Changing a nanobody against Pseudomonas general secretion pathway protein A

The most distinctive residue at this site on Pseudomonas general secretion pathway protein A is a glutamate, a negative charge on a helix face otherwise rich in alanine. Beside that helix runs a strand with backbone available for hydrogen bonding. All structures and binding effects here come from computational prediction, with nothing measured at the bench.

Target sequence: MAAAAKPAAGSNWYSSQAPGHYVVQILGTSSEATAQAYIAEQGGEYRYFKKTLQGKPLYVITYGNFPDRAAALAAIKVLPAKVQAGKPWPRTVASVQQELGASR

Starting nanobody: QVQLQESGGGLVQPGGSLRLSCAASGFTFSDYSMSWVRQAPGEGREWVSRISGDGGKTYYADSVKGRFTIARDNVKNTLYLLMDSLKSDDTAVYYCARDEYDPETKILDAYWGQGTQVTVSS

In silico complex, binder last:
């Protein structure tokens, strides 16, 4: 029941992406329901993954998949103003894959 | 101080209807998207629906599409959830929620109300 409204969630997507590519990190939340609500409103290429921080879940929301850092930076400039105010930043897919491995 | 108070829950039969309300205070209500979230016994919280601050855009979890309608009244500072065609799987405590973003930590948390119990039972 809880998975019925899940757009593009899950660590499998990030694990299948090229590690040298970039995603834009948007924000984190301790609540999966909050992440799901956020992604539902933003639509498009927003996804989240779960990691564990000090024994507690943290859900990290990312945008897109870009071949290099410059493409990711350019994508930030066209995000909605509210999203840009959160100062999103590019990070490698490899760094996400490392965090998914550490959360095991 | 942000305050959210849900009401309108109760016991209904399958196929029945309910309208939930959430009275909001302590912030400029129309500036914020609002969500309904539910928690069934023994489960985590599940997102149900979301509405933009001006009410122009609505979003629903697949499990409730076509059965639930989210609405808001920005004059009365009240959020609504109209629930039709209720099923036993809809039994849960329902919370209204307002996101709270901290740009320094980049963490999105939420204010929650105390919740209102909806029980769908024959």

Numbering is sequential along each chain and follows no antibody scheme. In the starting model, binder S33, R50 and Y59 gather around that glutamate, target E41. Binder framework residues V37 and W47 rest on the helix, while CDR3 pairs with the strand at target G28. Each variant is made from the best design so far, which I call the working design.

1. For binding to the target, L108Q in CDR3 is predicted to be very harmful. The leucine sits against target L27, T34 and Y38, while its backbone hydrogen-bonds to G28 and T29. The variant has no reliable pose, so its contacts are unknown. Glutamine could offer the same backbone bonds, so I suspect the trouble is a polar amide in a largely hydrophobic spot.

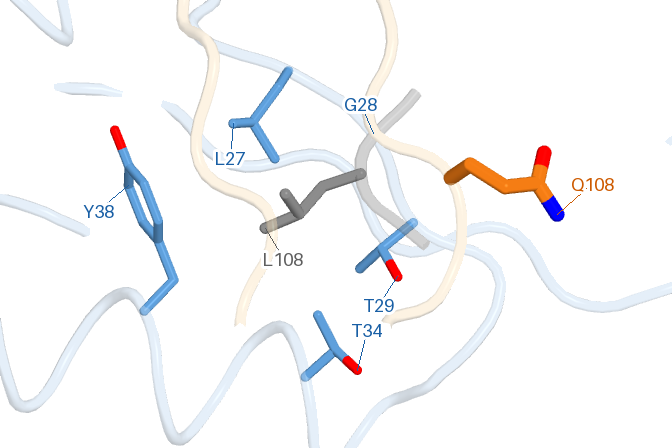
L108Q laid onto the earlier pose, with the old side chain gray, the new one orange, and target L27, G28, T29, T34 and Y38 blue. Dashes in these pictures mark polar contacts in a single prediction; the text follows the consensus of the predictions, so the two can differ.

2. The way I read the prediction, S52T in CDR2 with K106A in CDR3 is a large loss for binding. Binder S52 only grazes target E41, whereas K106 pairs backbone to backbone with target G28 and hydrogen-bonds to the backbone of G86 and K87. Alanine has no side-chain donor, which may matter, but the variant cannot be placed confidently and neither change is isolated.

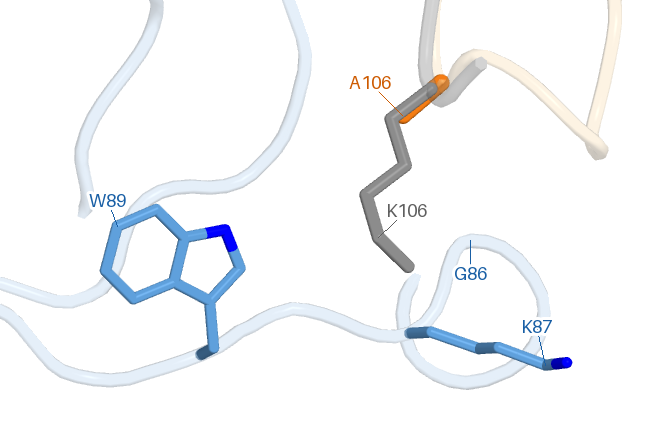
K106A beside target G86, K87 and W89.

3. Set against the working design, S33F in CDR1 is computed to be far worse. The serine hydrogen-bonds to target E41, and with phenylalanine no dependable complex emerges. A bulky ring cannot replace that hydroxyl and may also crowd the carboxylate.

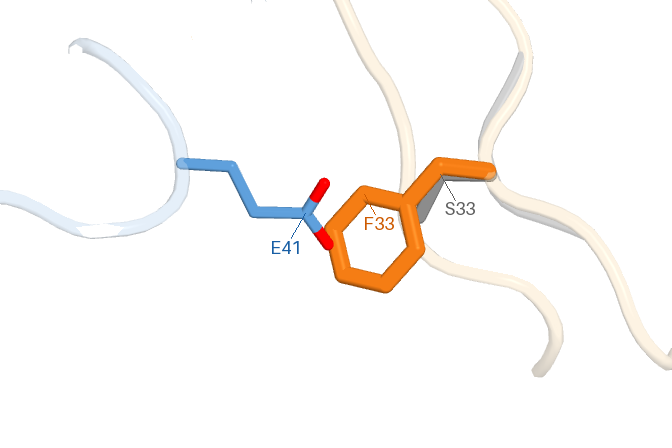
S33F laid onto the earlier pose, near target E41.

4. Binding is expected to suffer badly from K106R with I107F. Both positions lie where CDR3 follows the target strand, with K106 bonding to the backbone of target G28 and I107 resting against that glycine. Arginine keeps the positive charge, so charge alone does not preserve this arrangement. Either larger side chain might fit poorly, but without a settled pose I cannot say which.

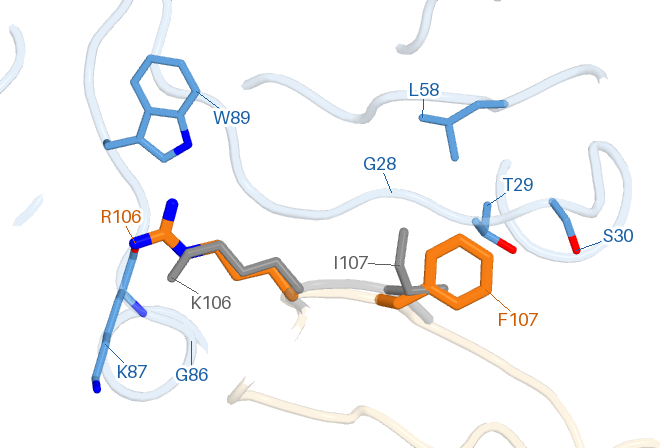
K106R and I107F among target G28, T29, S30, G86, K87 and W89.

5. As I see it, Y101A in CDR3 is a major loss for predicted binding. The tyrosine lies against target L27 and G86 and hydrogen-bonds to the G86 backbone. The variant's placement is uncertain, plausibly because a methyl group supplies neither the ring's surface nor the hydroxyl's reach.

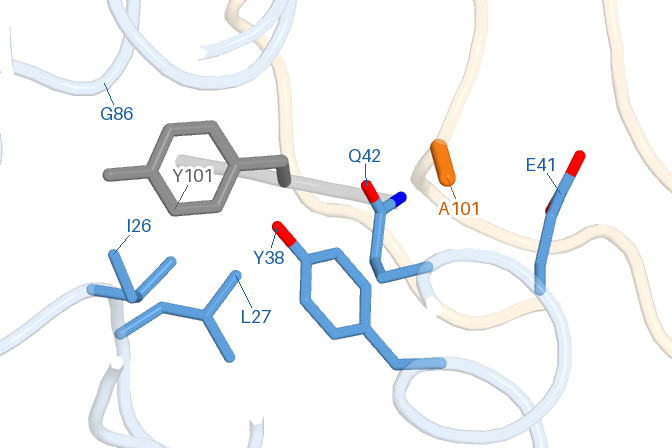
Y101A laid onto the earlier pose, with target L27, Y38, E41 and G86.

6. Compared with the working design, T105V plus K106G comes out far worse in the model. Binder T105 has no consistent target contact, while K106 bonds to target G28, G86 and K87. No trustworthy pose results. Glycine may loosen CDR3 as well as removing a donor, though valine could also disturb the loop's shape.

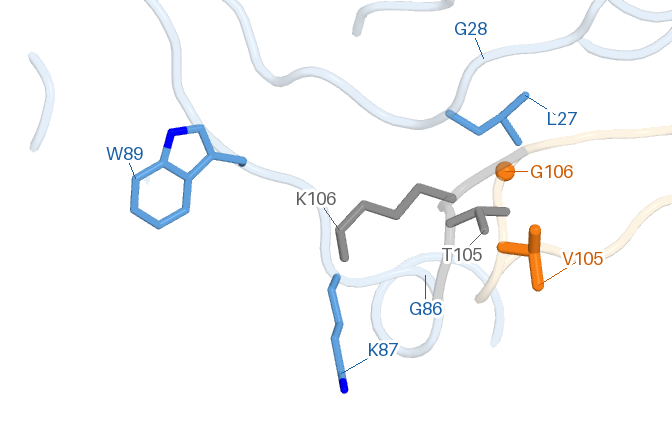
T105V and K106G near target L27, G28, G86, K87 and W89.

7. For modelled binding, Y59R in CDR2 with L108Y is very damaging. Binder Y59 covers target A40 and E41, and L108 nestles among target L27, T34 and Y38. The new contacts cannot be read reliably. Tyrosine may be too large for the leucine's space, and arginine may be a poor substitute for a flat ring even beside an acid.

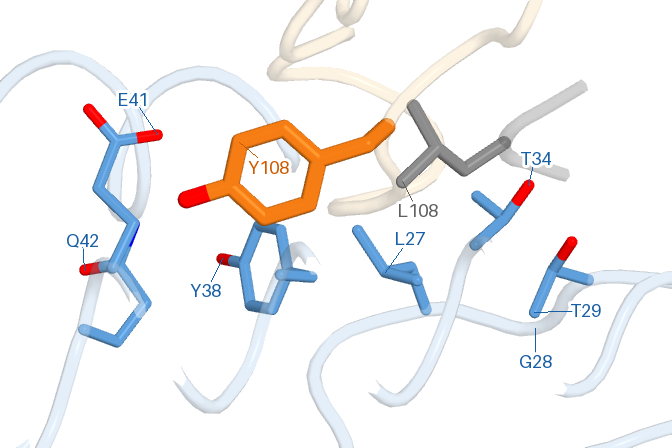
L108Y laid onto the earlier pose, facing target L27, T34 and Y38.

8. I read L108I with D109S as a steep loss in predicted binding. Isoleucine keeps the hydrophobic character that suits target L27 and Y38, but it branches closer to the backbone, which might spoil the fit. Binder D109 only brushes target S30. With both changed and no convincing pose, this does not show that isoleucine alone is unacceptable.

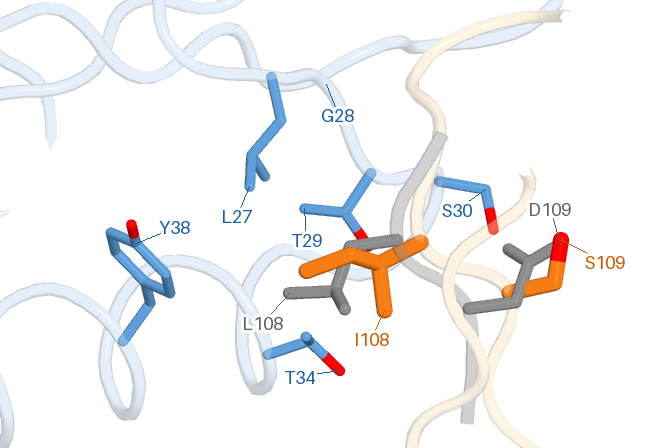
L108I and D109S with target L27, S30, T34 and Y38.

9. Relative to the working design, S33R with Y101N is predicted to be much worse. The pair replaces both the hydroxyl that bonds to target E41 and the ring that lies on target L27 and G86, and the model finds no firm arrangement. Arginine looks complementary to glutamate, but any benefit is invisible alongside the loss of the tyrosine, which is costly by itself in variant 5.

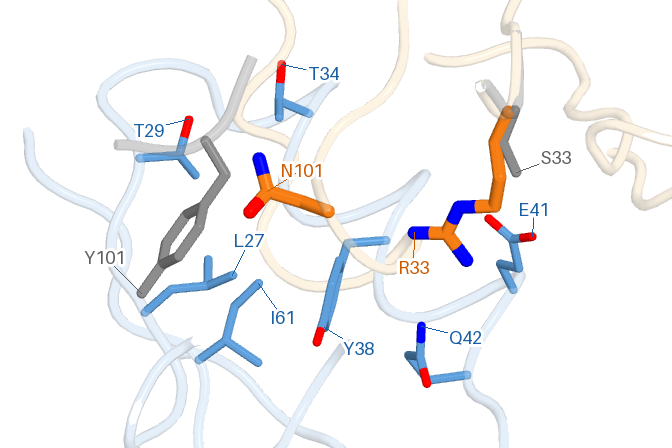
S33R and Y101N laid onto the earlier pose, near target L27, Y38 and E41.

10. The computed effect of S33D with L108S on binding is severely harmful. In the old pose, aspartate would put a negative charge beside target E41, and serine would leave target L27, T34 and Y38 poorly covered. Either could explain why this variant has no clear placement.

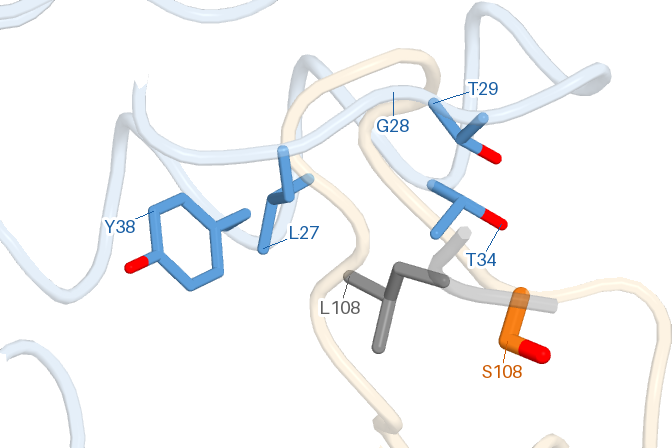
L108S laid onto the earlier pose, beside target L27, T34 and Y38.

11. To my eye, R50Y in CDR2 is a large loss for modelled binding. The arginine lies across target A37 and E41 and forms a salt bridge with the latter. Tyrosine can donate a hydrogen bond but carries no positive charge, a likely reason that no reliable complex appears.

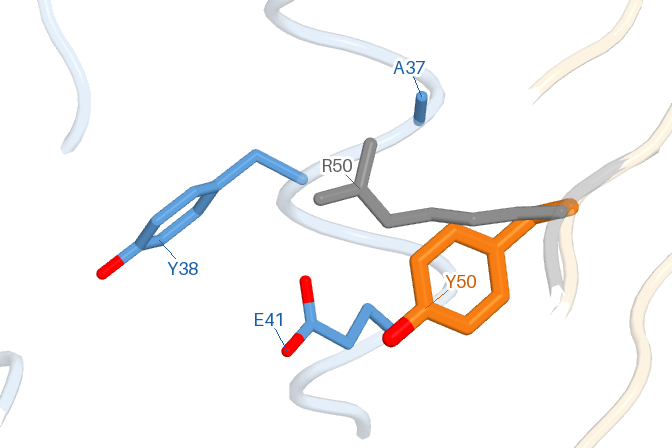
R50Y with target A37, Y38 and E41.

12. Next to the working design, D109G in CDR3 is computed to be far worse. The aspartate hardly meets target S30 and the variant has no dependable pose, so the contacts do not explain this. My guess is that glycine makes the loop too flexible next to binder L108, or that the negative charge matters here.

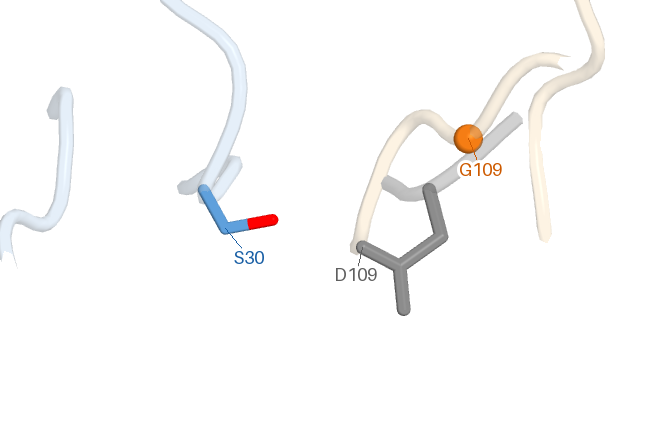
D109G beside target S30.

13. For binding to the target, Y59M with K106D is predicted to do serious harm. Methionine removes the ring lying over target A40 and E41. Aspartate reverses the lysine's charge and cannot donate side-chain hydrogen bonds to the backbone of target G86 and K87. The new pose is doubtful, and either change could be responsible.

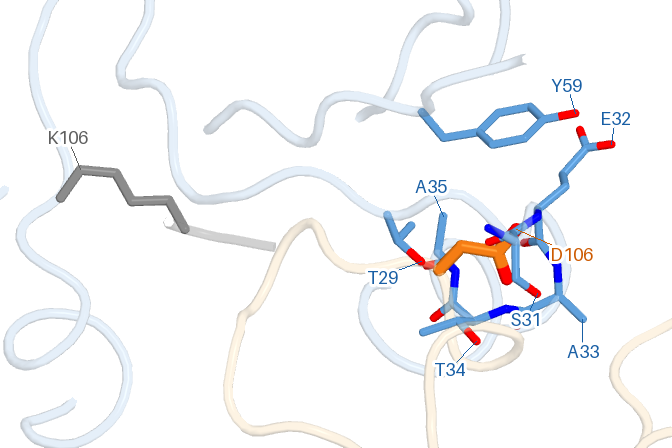
K106D laid onto the earlier pose, with target T29, S31, E32, A33 and T34.

14. My reading is that R50I is a heavy loss for predicted binding. Isoleucine might still touch target A37, though the model gives no secure pose to check, but it cannot form a salt bridge with E41. Together with R50Y, this suggests that the position needs charge and reach as well as packing surface.

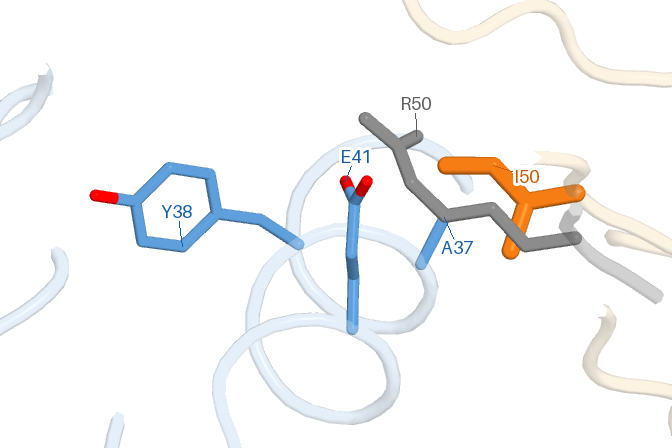
R50I with target A37, Y38 and E41.

15. Against the working design, which is still the starting sequence, S33A is predicted to be far worse. Alanine simply deletes the hydroxyl that bonds to target E41, yet the complex becomes uncertain. Crowding cannot explain that, so the lost hydrogen bond is the simplest reason covering both this change and S33F.

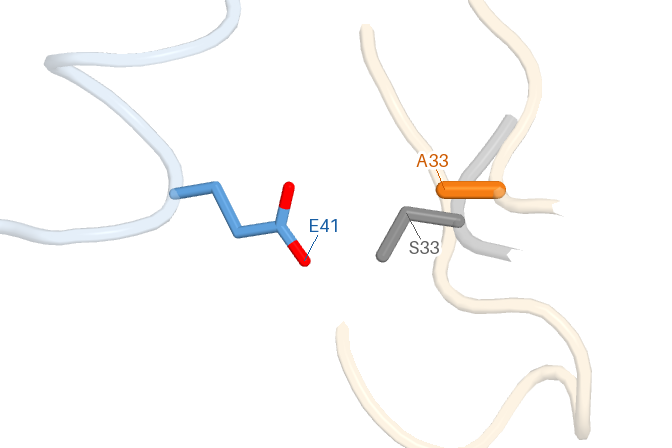
S33A beside target E41.

16. For predicted binding, D109E is beneficial, and it enters the working design. Glutamate only brushes target S30, as aspartate does. Elsewhere, binder D62 loses its contact with target A4, and binder K106 loses its bond to the backbone of target K87, so the contacts do not account for the gain. Keeping the charge on a longer side chain may suit the loop.

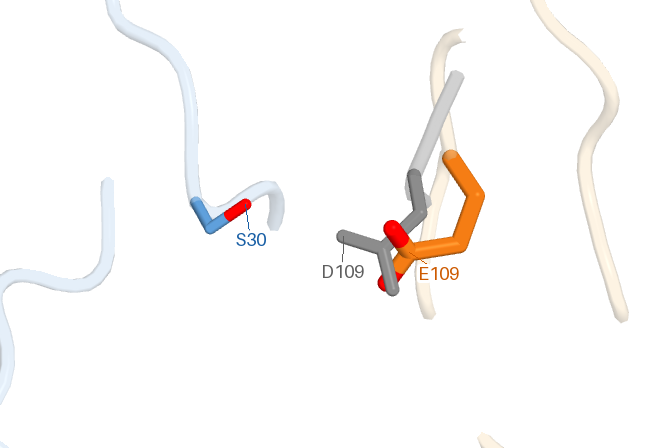
D109E beside target S30.

17. The way I see it, Y59A with D99S is a large loss for expected binding, so the working design keeps only D109E. Binder Y59 covers target A40 and E41, and D99 in CDR3 rests against target T34. Shortening both probably strips contact from the helix, but the variant cannot be placed with confidence and the effects cannot be separated.

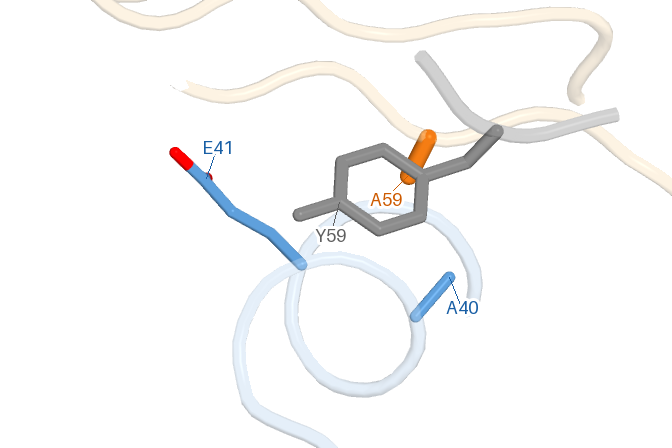
Y59A with target A40 and E41.

18. Compared with the working design, K106Q with I107T is predicted to be better, and both changes are kept. Q106 retains the backbone pairing with target G28 and adds hydrogen bonds to the backbone of G86 and K87, which K106 lacks in the working design. T107 rests on target G28 as isoleucine does. Binder E109 now packs against target S30 and hydrogen-bonds to its side chain and backbone. A long neutral amide and a smaller β-branched neighbour may seat the loop better, but neither can take the credit alone.

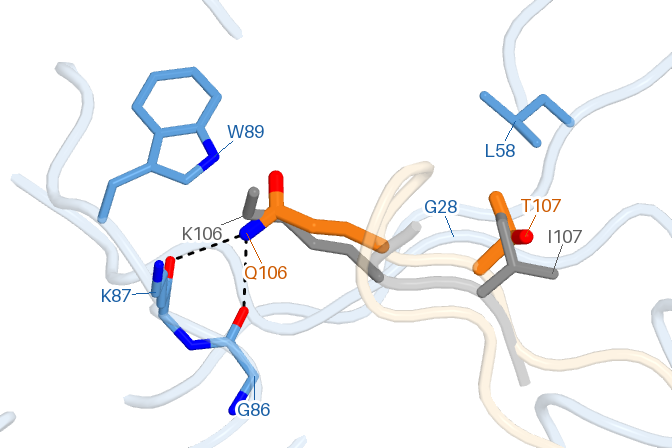
K106Q and I107T among target G28, L58, G86, K87 and W89.

The best design overall carries K106Q, I107T and D109E, all in CDR3. It is predicted to bind far better than the start, with moderate confidence in the modelled interface.

Final nanobody: QVQLQESGGGLVQPGGSLRLSCAASGFTFSDYSMSWVRQAPGEGREWVSRISGDGGKTYYADSVKGRFTIARDNVKNTLYLLMDSLKSDDTAVYYCARDEYDPETQTLEAYWGQGTQVTVSS

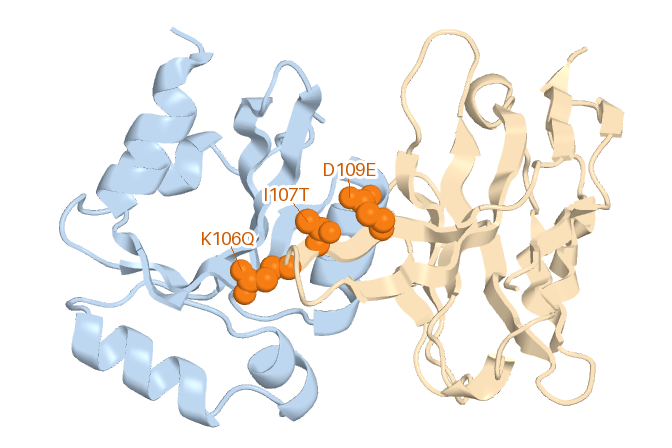
The whole final complex, with the target pale blue, the binder pale orange and the side chains that differ from the start as orange spheres.

On the helix, the predictions favor surrounding target E41 with a small hydroxyl at binder position 33 and a long positive side chain at 50. Binder Y59 is worth keeping, though it is only ever changed alongside another residue. Binder V37 and W47 cover the alanine-rich face and remain untested.

Along the strand, the predictions favor backbone pairing with target G28, supported by binder Y101 and by L108 against target L27, T34 and Y38. The preferred loop combines glutamine at 106 as a donor to the target backbone, threonine at 107, and glutamate at 109 reaching target S30. They argue against removing the partners of target E41, trimming the ring at binder 101, making 108 polar or putting glycine at 109.